# Mutating a minibinder against a DUF2938 domain-containing protein

Target, a DUF2938 domain-containing protein from Mycobacteriales: MEDNGKVVAHVVRGAIAGALGTIAMDLLWFERYTRSDGKASFLAWETSAGLDSWTDAPAPAAVGQIIAKRIFHRDLAPTHARTASNAMHWATGIGWGMLYSVRGPNRLNSPIVAGALFGTMVWLQSYAVLGTLRLYKPIWQYDARTLCKDLSAHLVYGATTGSTISILAGYR

Starting minibinder, 66 residues: MAFTREEFDALDPELIAEFKKEYPNFDEKDAYSLDGDEYQPEQYSSYQIRIAFSKFLKEKAKKAAQ

A model of the two together, with the target as the first chain:
Amino acid sequence: MEDNGKVVAHVVRGAIAGALGTIAMDLLWFERYTRSDGKASFLAWETSAGLDSWTDAPAPAAVGQIIAKRIFHRDLAPTHARTASNAMHWATGIGWGMLYSVRGPNRLNSPIVAGALFGTMVWLQSYAVLGTLRLYKPIWQYDARTLCKDLSAHLVYGATTGSTISILAGYR
Amino acid sequence: MAFTREEFDALDPELIAEFKKEYPNFDEKDAYSLDGDEYQPEQYSSYQIRIAFSKFLKEKAKKAAQ
């Protein structure tokens, strides 16, 4: 039986790793944003500057809106879409990192490969979860380019998260 | 704000062309909801271009009123 100290260490390592994985993934998305003629600075873009409506918001904000409505019985004003988007995005990235760390080290593969496999699982699960919420179409209805861009971002997230956990835990 | 496909098609083509001078790679499908109102899997990339388009249209409407 693992004591509270070991669990806390796994959670803290996982939180740090998930945060760094999220940053790495968002740097990739930001690169794509600038290639599409995006004009915002990274900080403005990363914090969803200018988002003030639910209809312009991305899927994480919609999840936050659903949680507020269905669990907390709150109809959030559109001015909260920015906060909902940011909170859900970072909570998801940090949360998956904590879950991965608590699960324990995968010693069958290198930390990068094990992390990339983890990122692939996160990517796949998002279509099941968001599809159930009616926020995504079934995965087979998206074109290959869209799916590959999304997968590559999650591979970056997973590889970074896995590598960071390995480094912080002091094993290969 | 997101447009329906019909609302986007009713916009003045000259406004869209003017926006494309600053955003040459603008994918017009980023400006309106897909059928069924589903999101794109690309988390932070395309929706902020839609916000820029919405702001562009508001600024044009404001200047036309002056």

The site on the target combined helices, carrying Trp29, Tyr33, Trp45, Asp56, His89 and Tyr127, with loops carrying Asp37, Pro58, Leu135, Tyr136 and Tyr142. The binder met it mainly through a long loop and its third helix.

All structures and binding effects here were computed, and none was measured in an experiment. Each design was compared with its parent, the best design up to that point.

## Design 1: E22Q+P41Y

Binder Glu22, in helix 2, hydrogen-bonded through its backbone to target Lys39, while loop residue Pro41 lay against target Tyr127, Tyr136, Tyr142, Thr146 and Asp150. Predicted affinity was essentially unchanged, and the parent was kept. Gln22 retained the backbone bond, but the pose shifted and Tyr41 only grazed target Ala59. The contacts did not explain why leaving the proline's site cost so little.

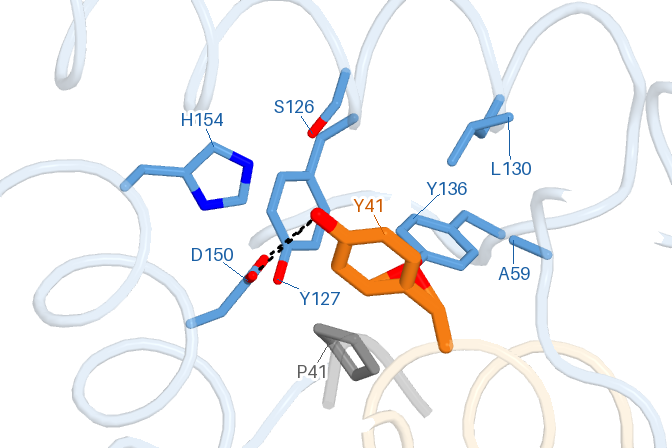
P41Y near target Ala59, Tyr127 and Tyr136, with the old side chain in gray, the new one in orange and target residues in blue. In every panel, a dashed line is a polar contact in that particular model; the discussion ignores those that don't recur across predictions.

## Design 2: P41F

Binder Pro41, among the target's tyrosines, became phenylalanine. Predicted affinity fell. Phe41 only brushed target Ala57, Pro58, Ala59 and Tyr136, and binder Tyr39 lost target Pro58 and Ala59. Similar losses had accompanied tyrosine, so they did not fully account for the decline.

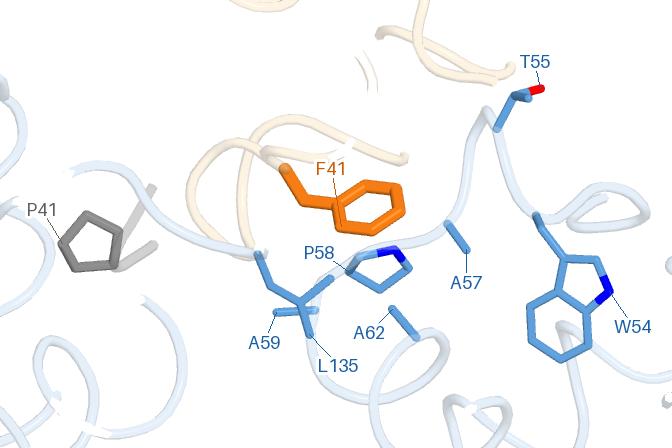
P41F near target Ala57, Pro58 and Ala59, with the old binder laid onto the new pose.

## Design 3: A2Y+I49S

Binder Ala2, in the N-terminal loop, touched target Thr55, and Ile49, in helix 3, rested on target Tyr33. The pair was expected to hurt binding. Both replacements made only faint contact, and binder Gln48 lost its hydrogen bond to the backbone of target Trp45. Neither mutation could be singled out as the cause.

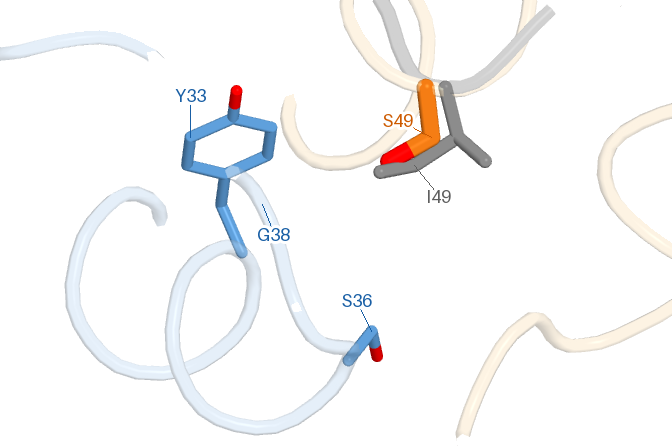
I49S beside target Tyr33, Ser36 and Gly38.

## Design 4: E42N

Glu42, in the binder's long loop, touched target Trp29 and formed a salt bridge with target Lys149. With asparagine, predicted affinity held steady, and the parent stayed. Asn42 kept the tryptophan contact without the salt bridge, suggesting that the charge pair contributed little.

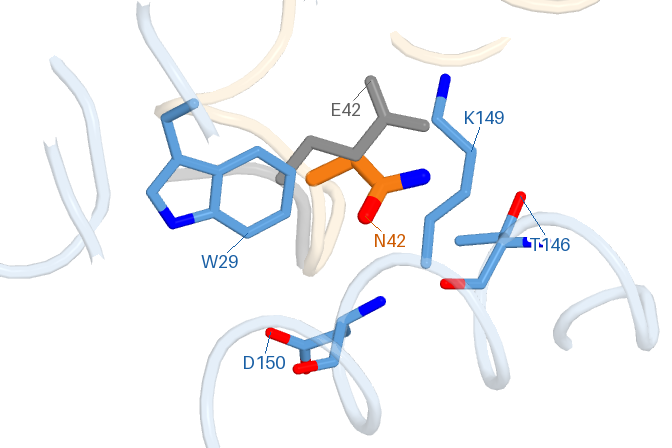
E42N with target Trp29, Thr146, Lys149 and Asp150.

## Design 5: Y23E+E42D

Binder loop residue Tyr23 lay against target Asp37 and Lys39, and Glu42 reached target Trp29 and Lys149. Together, the mutations were predicted to impair binding. The complex could not be modelled reliably, leaving no contacts from which to apportion the loss.

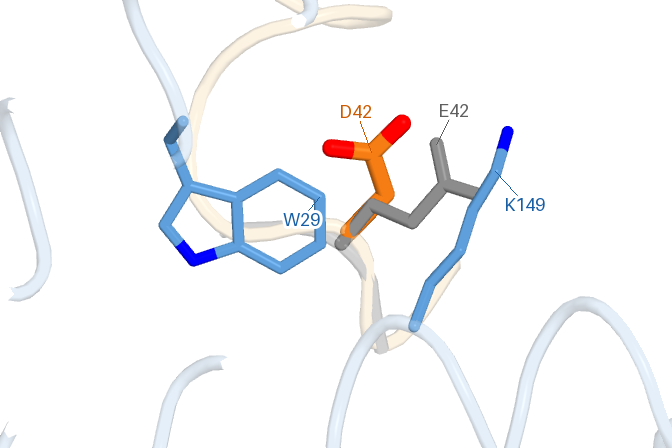
E42D with target Trp29 and Lys149.

## Design 6: N25Q

Binder loop residue Asn25 sat against target Asp37 and hydrogen-bonded to it through both backbone and side chain. Predicted affinity dropped sharply with glutamine, and no dependable pose emerged. The extra methylene may have carried the amide beyond the position needed for bonding.

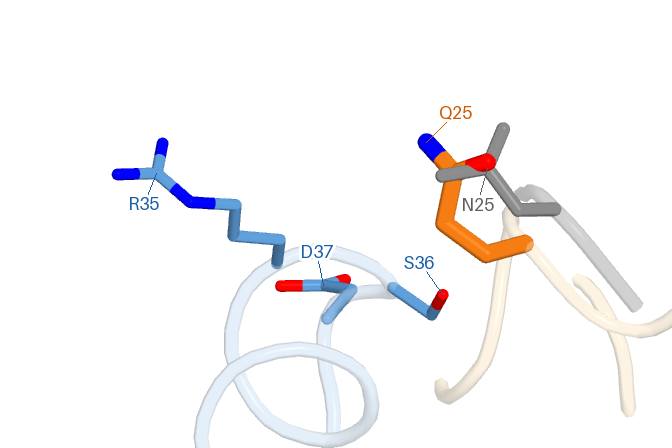
N25Q beside target Arg35, Ser36 and Asp37.

## Design 7: Y44S

Tyr44, in binder helix 3, rested against target Trp45 and His89. Serine was predicted to diminish binding. The binder's placement became uncertain, plausibly because so small a side chain could not cover those target rings.

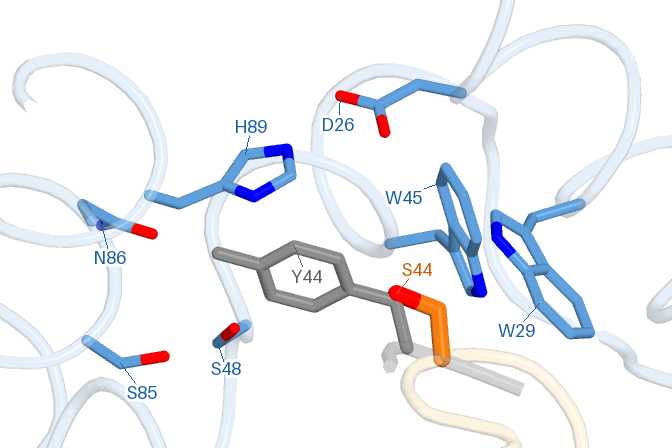
Y44S with target Trp29, Trp45 and His89.

## Design 8: Y44F

The same binder tyrosine, against target Trp45 and His89, lost just its hydroxyl. Predicted affinity rose, and this design became the parent. Phe44 kept both contacts, while binder Gln48 gained target Tyr33 and binder Ile51 gained target Gly50. Taken with the serine result, this suggested that the ring was the useful part, and that the hydroxyl may have been costly to bury.

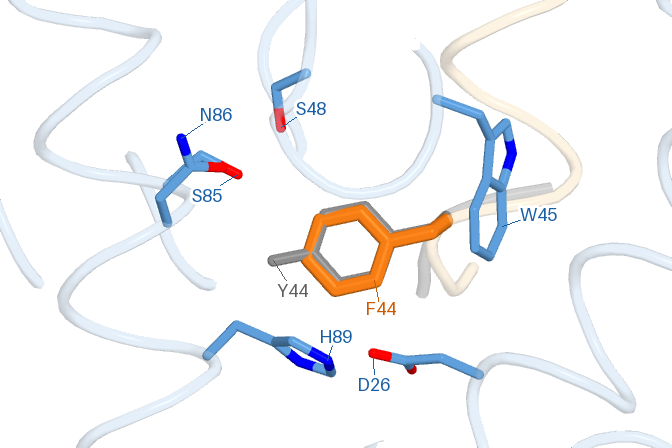
Y44F with target Asp26, Trp45 and His89.

## Design 9: Y39P

Binder loop residue Tyr39 nestled among target Pro58, Ala59, Ala62, Leu135 and Tyr136, and its backbone hydrogen-bonded to target Leu135 and Tyr142. Proline was predicted to impair binding severely. Pro39 merely skimmed the site. With neither an aromatic ring nor a backbone NH, it probably could reproduce neither the packing nor the bonding geometry.

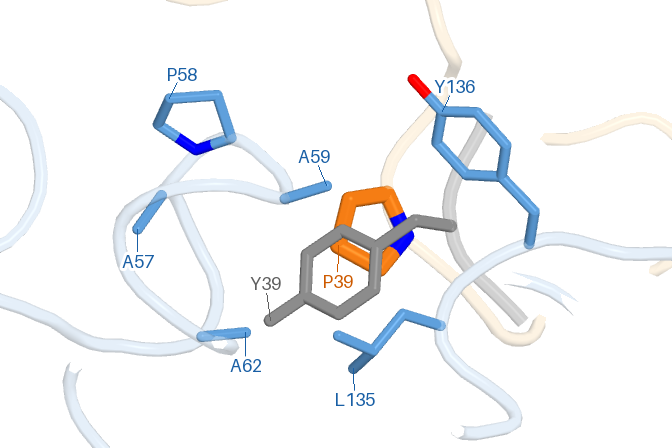
Y39P among target Pro58, Ala59, Ala62, Leu135 and Tyr136.

## Design 10: A2K

In the current parent, binder Ala2 made only glancing contact with target Trp54 and Thr55. Lysine decreased predicted affinity. Lys2 hardly reached Thr55, and binder Arg50 and Ile51 lost packing against target Asp56 and Gly50, respectively. How so peripheral a residue caused this was unclear.

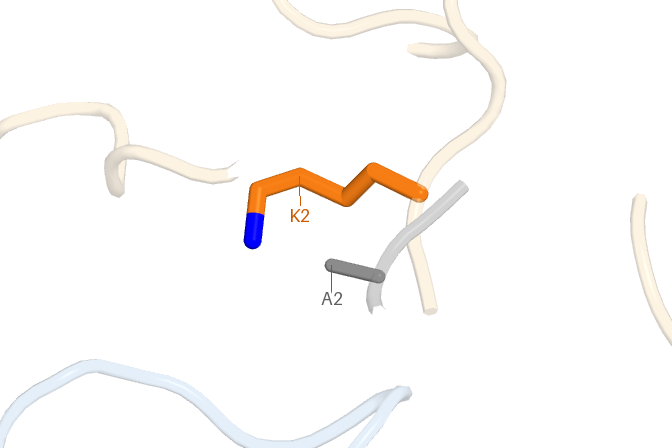
A2K, with the old binder laid onto the new pose and no target residue near enough to draw.

## Design 11: Q43G

Gln43, just before binder helix 3, leaned on target Trp29. Predicted affinity fell steeply with glycine. Little of the tryptophan contact remained, and binder Arg50 lost its packing against target Asp56. Besides removing a side chain, glycine may have loosened the loop leading into the helix.

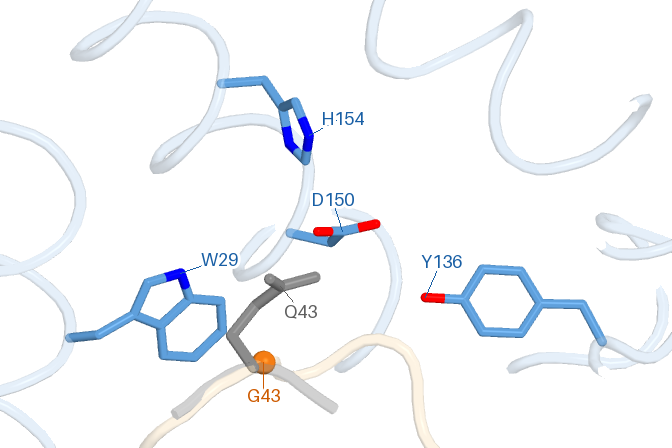
Q43G with target Trp29, Tyr136, Asp150 and His154.

## Design 12: E38I+Q40I

In the binder's long loop, Glu38 lay along target Leu135, Tyr136 and Lys137, while Gln40 just brushed target Tyr142. The isoleucines were expected to hurt binding. Ile38 lost Leu135, and Ile40 stayed marginal. Removing an acid beside a lysine, or crowding the loop with branched side chains, could have been responsible.

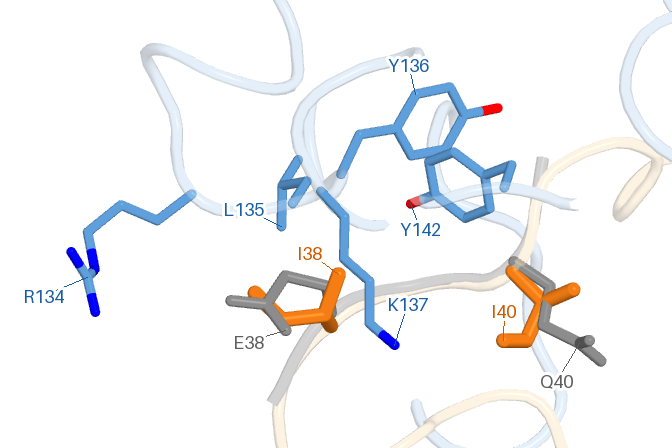
E38I+Q40I near target Leu135, Tyr136, Lys137 and Tyr142.

## Design 13: Q40N

Binder Gln40, at the fringe of target Tyr142, was shortened to asparagine. Predicted affinity decreased. Asn40 lightly touched target Tyr142 and Thr146, and binder Glu42 gained a hydrogen bond to Thr146, while binder Ile51 lost target Gly50. These small changes offered no clear explanation.

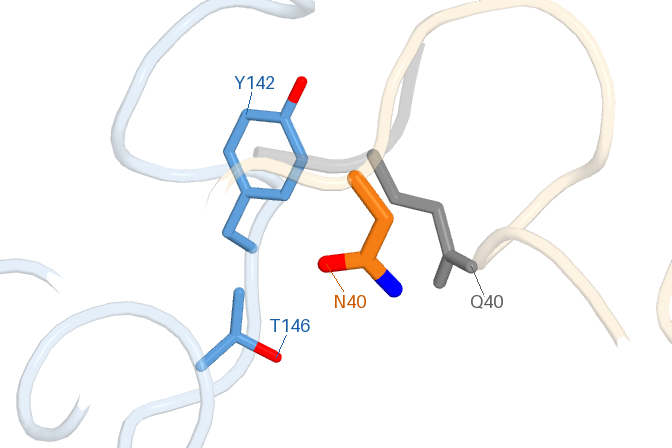
Q40N beside target Tyr142 and Thr146.

## Design 14: E42D+Y47M

Binder Glu42 now only grazed target Tyr136. Tyr47, in helix 3, touched target Ser48 and Pro58 and hydrogen-bonded to the serine. The pair was predicted to improve binding and was carried forward with Y44F. Asp42 contacted target Trp29, and Met47 gave up the hydrogen bond but added target Leu51 to Ser48 and Pro58. Flexible, nonpolar methionine may have suited that patch, though neither mutation was tested alone.

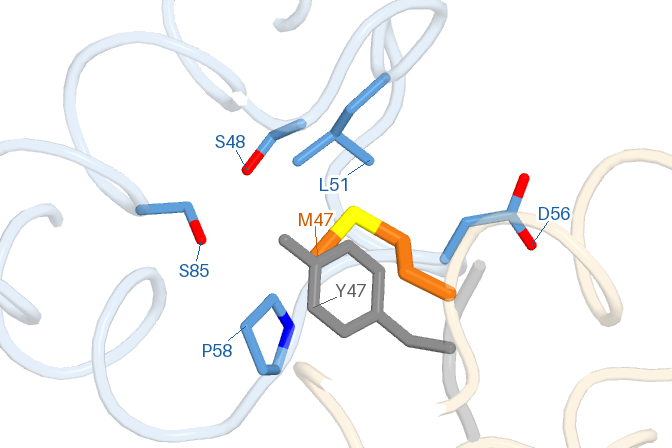
Y47M among target Ser48, Leu51 and Pro58.

## Design 15: I49T

Binder Ile49, resting on target Tyr33, became threonine. Predicted affinity increased, and the mutation joined the parent. Thr49 scarcely touched the tyrosine, while the backbone of binder Asp42 gained a hydrogen bond to target Tyr136. Close hydrophobic packing at position 49 thus seemed dispensable, and the benefit may have been indirect. The earlier serine, paired with A2Y, gave no clean comparison.

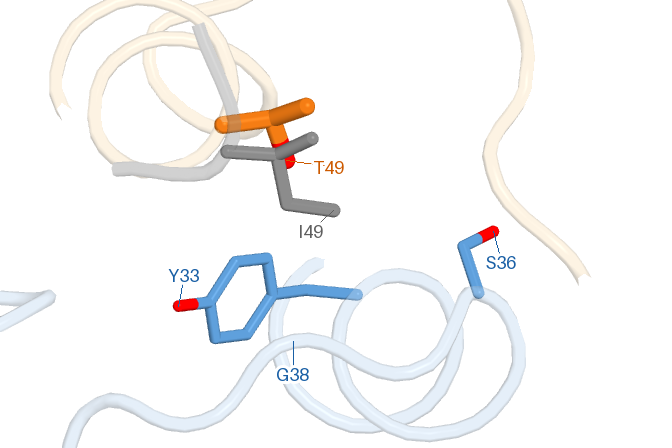
I49T beside target Tyr33, Ser36 and Gly38.

## Design 16: R50W

Arg50, in binder helix 3, lay against target Asp56 and hydrogen-bonded to its backbone. Tryptophan was predicted to diminish binding greatly. Trp50 found no stable contact, and binder Lys29, Ser33 and Asp35 lost hydrogen bonds to target Thr146, Thr55 and Lys137, respectively. A bulky neutral ring was probably a poor substitute for a long, positively charged donor beside an aspartate.

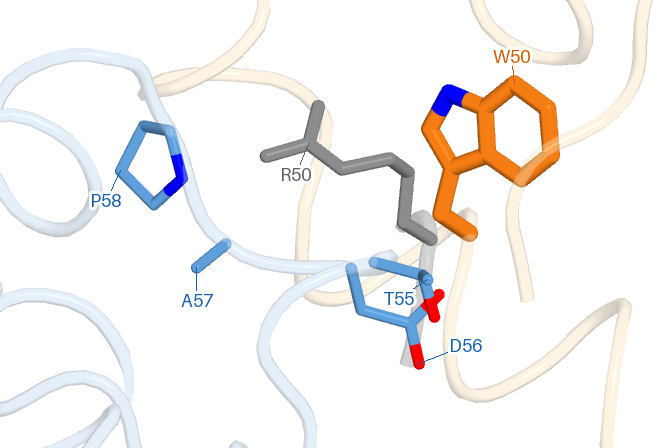
R50W near target Thr55, Asp56, Ala57 and Pro58.

## Design 17: P41E

Binder Pro41 sat against target Tyr127, Tyr142 and Thr146 in this parent. Glutamate brought a large fall in predicted affinity. Glu41 kept only Tyr142, and the hydrogen bonds from binder Lys29, Ser33 and Asp35 again disappeared. A negative charge was likely unwelcome among aromatic rings and near target Asp150.

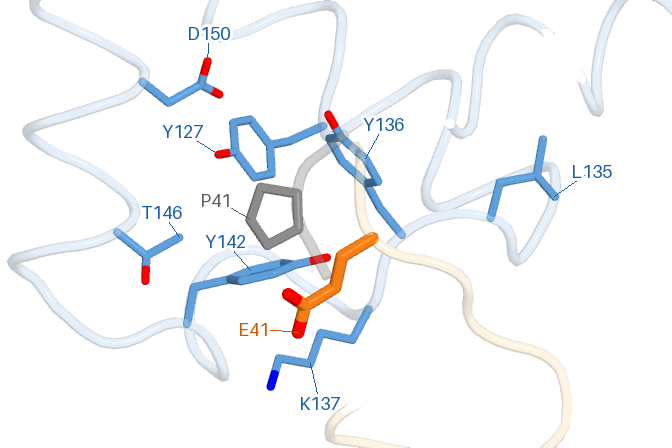
P41E with target Tyr127, Tyr136, Tyr142, Thr146 and Asp150.

## Design 18: F26V+P41L

Binder loop residue Phe26 skimmed target Ser36 and Asp37, and Pro41 contacted target Tyr127, Tyr142 and Thr146. Predicted affinity fell. Val26 remained peripheral, while Leu41 kept the proline's partners and added target Tyr136 and Asp150, but binder Ser33 and Asp35 lost their hydrogen bonds. Either mutation could have reshaped the loop enough to outweigh the added packing.

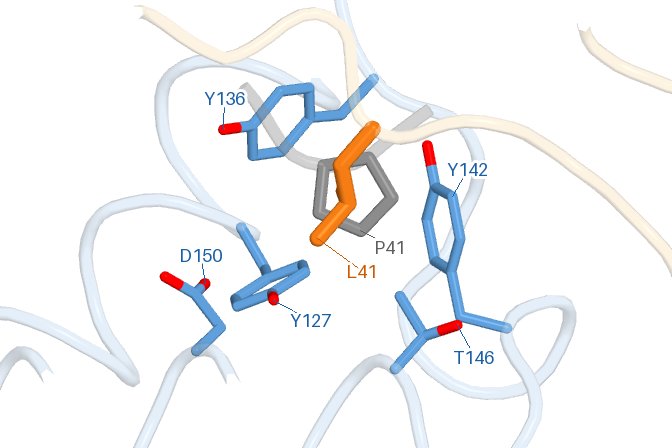
P41L among target Tyr127, Tyr136, Tyr142, Thr146 and Asp150.

## Design 19: Y23E+S33A

Binder Tyr23 lay against target Asp37 and Lys39, and loop residue Ser33 hydrogen-bonded to the backbone of target Thr55. The pair left predicted affinity about where it was and was not adopted. Glu23 kept only Asp37, and Ala33 lightly touched target Ala57. Neither the tyrosine ring nor the serine's bond appeared essential in this parent.

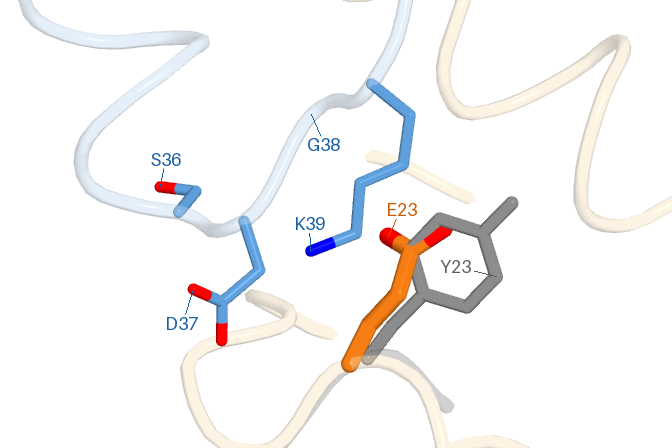
Y23E beside target Ser36, Asp37, Gly38 and Lys39.

## The final design

Design 15 was the best overall, carrying E42D+Y44F+Y47M+I49T. Its predicted affinity was far above that of the starting binder, and its interface was modelled with confidence.

Final sequence: MAFTREEFDALDPELIAEFKKEYPNFDEKDAYSLDGDEYQPDQFSSMQTRIAFSKFLKEKAKKAAQ

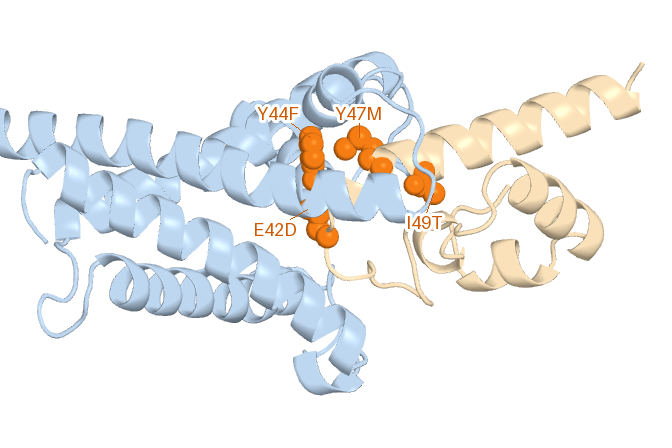
The final complex, with the target in pale blue, the binder in pale orange and the side chains that differ from the start as orange spheres.

## What this target wants from a binder

In the binder's long loop, the predictions favored Asn25, a short amide bonded to target Asp37, and Tyr39, with its ring near target Pro58 and Tyr136 and its backbone paired with target Leu135. They also favored compact, uncharged Pro41 against target Tyr127 and Tyr142. No replacement there gave a gain, although tyrosine was tolerated alongside E22Q in a shifted pose. Glutamine was preferred at binder positions 40 and 43, while position 42 did not need its salt bridge.

On binder helix 3, the predictions favored a nonpolar aromatic ring at 44 against target Trp45 and His89, threonine over isoleucine at 49, and arginine at 50 beside target Asp56. Methionine at 47, against target Leu51 and Pro58, was favored in combination with Asp42.

The changes most strongly disfavored were a longer amide at binder position 25, proline at 39, an acid at 41, glycine at 43 and tryptophan at 50. Serine at 44 and lysine at 2 were also predicted to weaken binding, and extra packing at one position did not guarantee a predicted gain.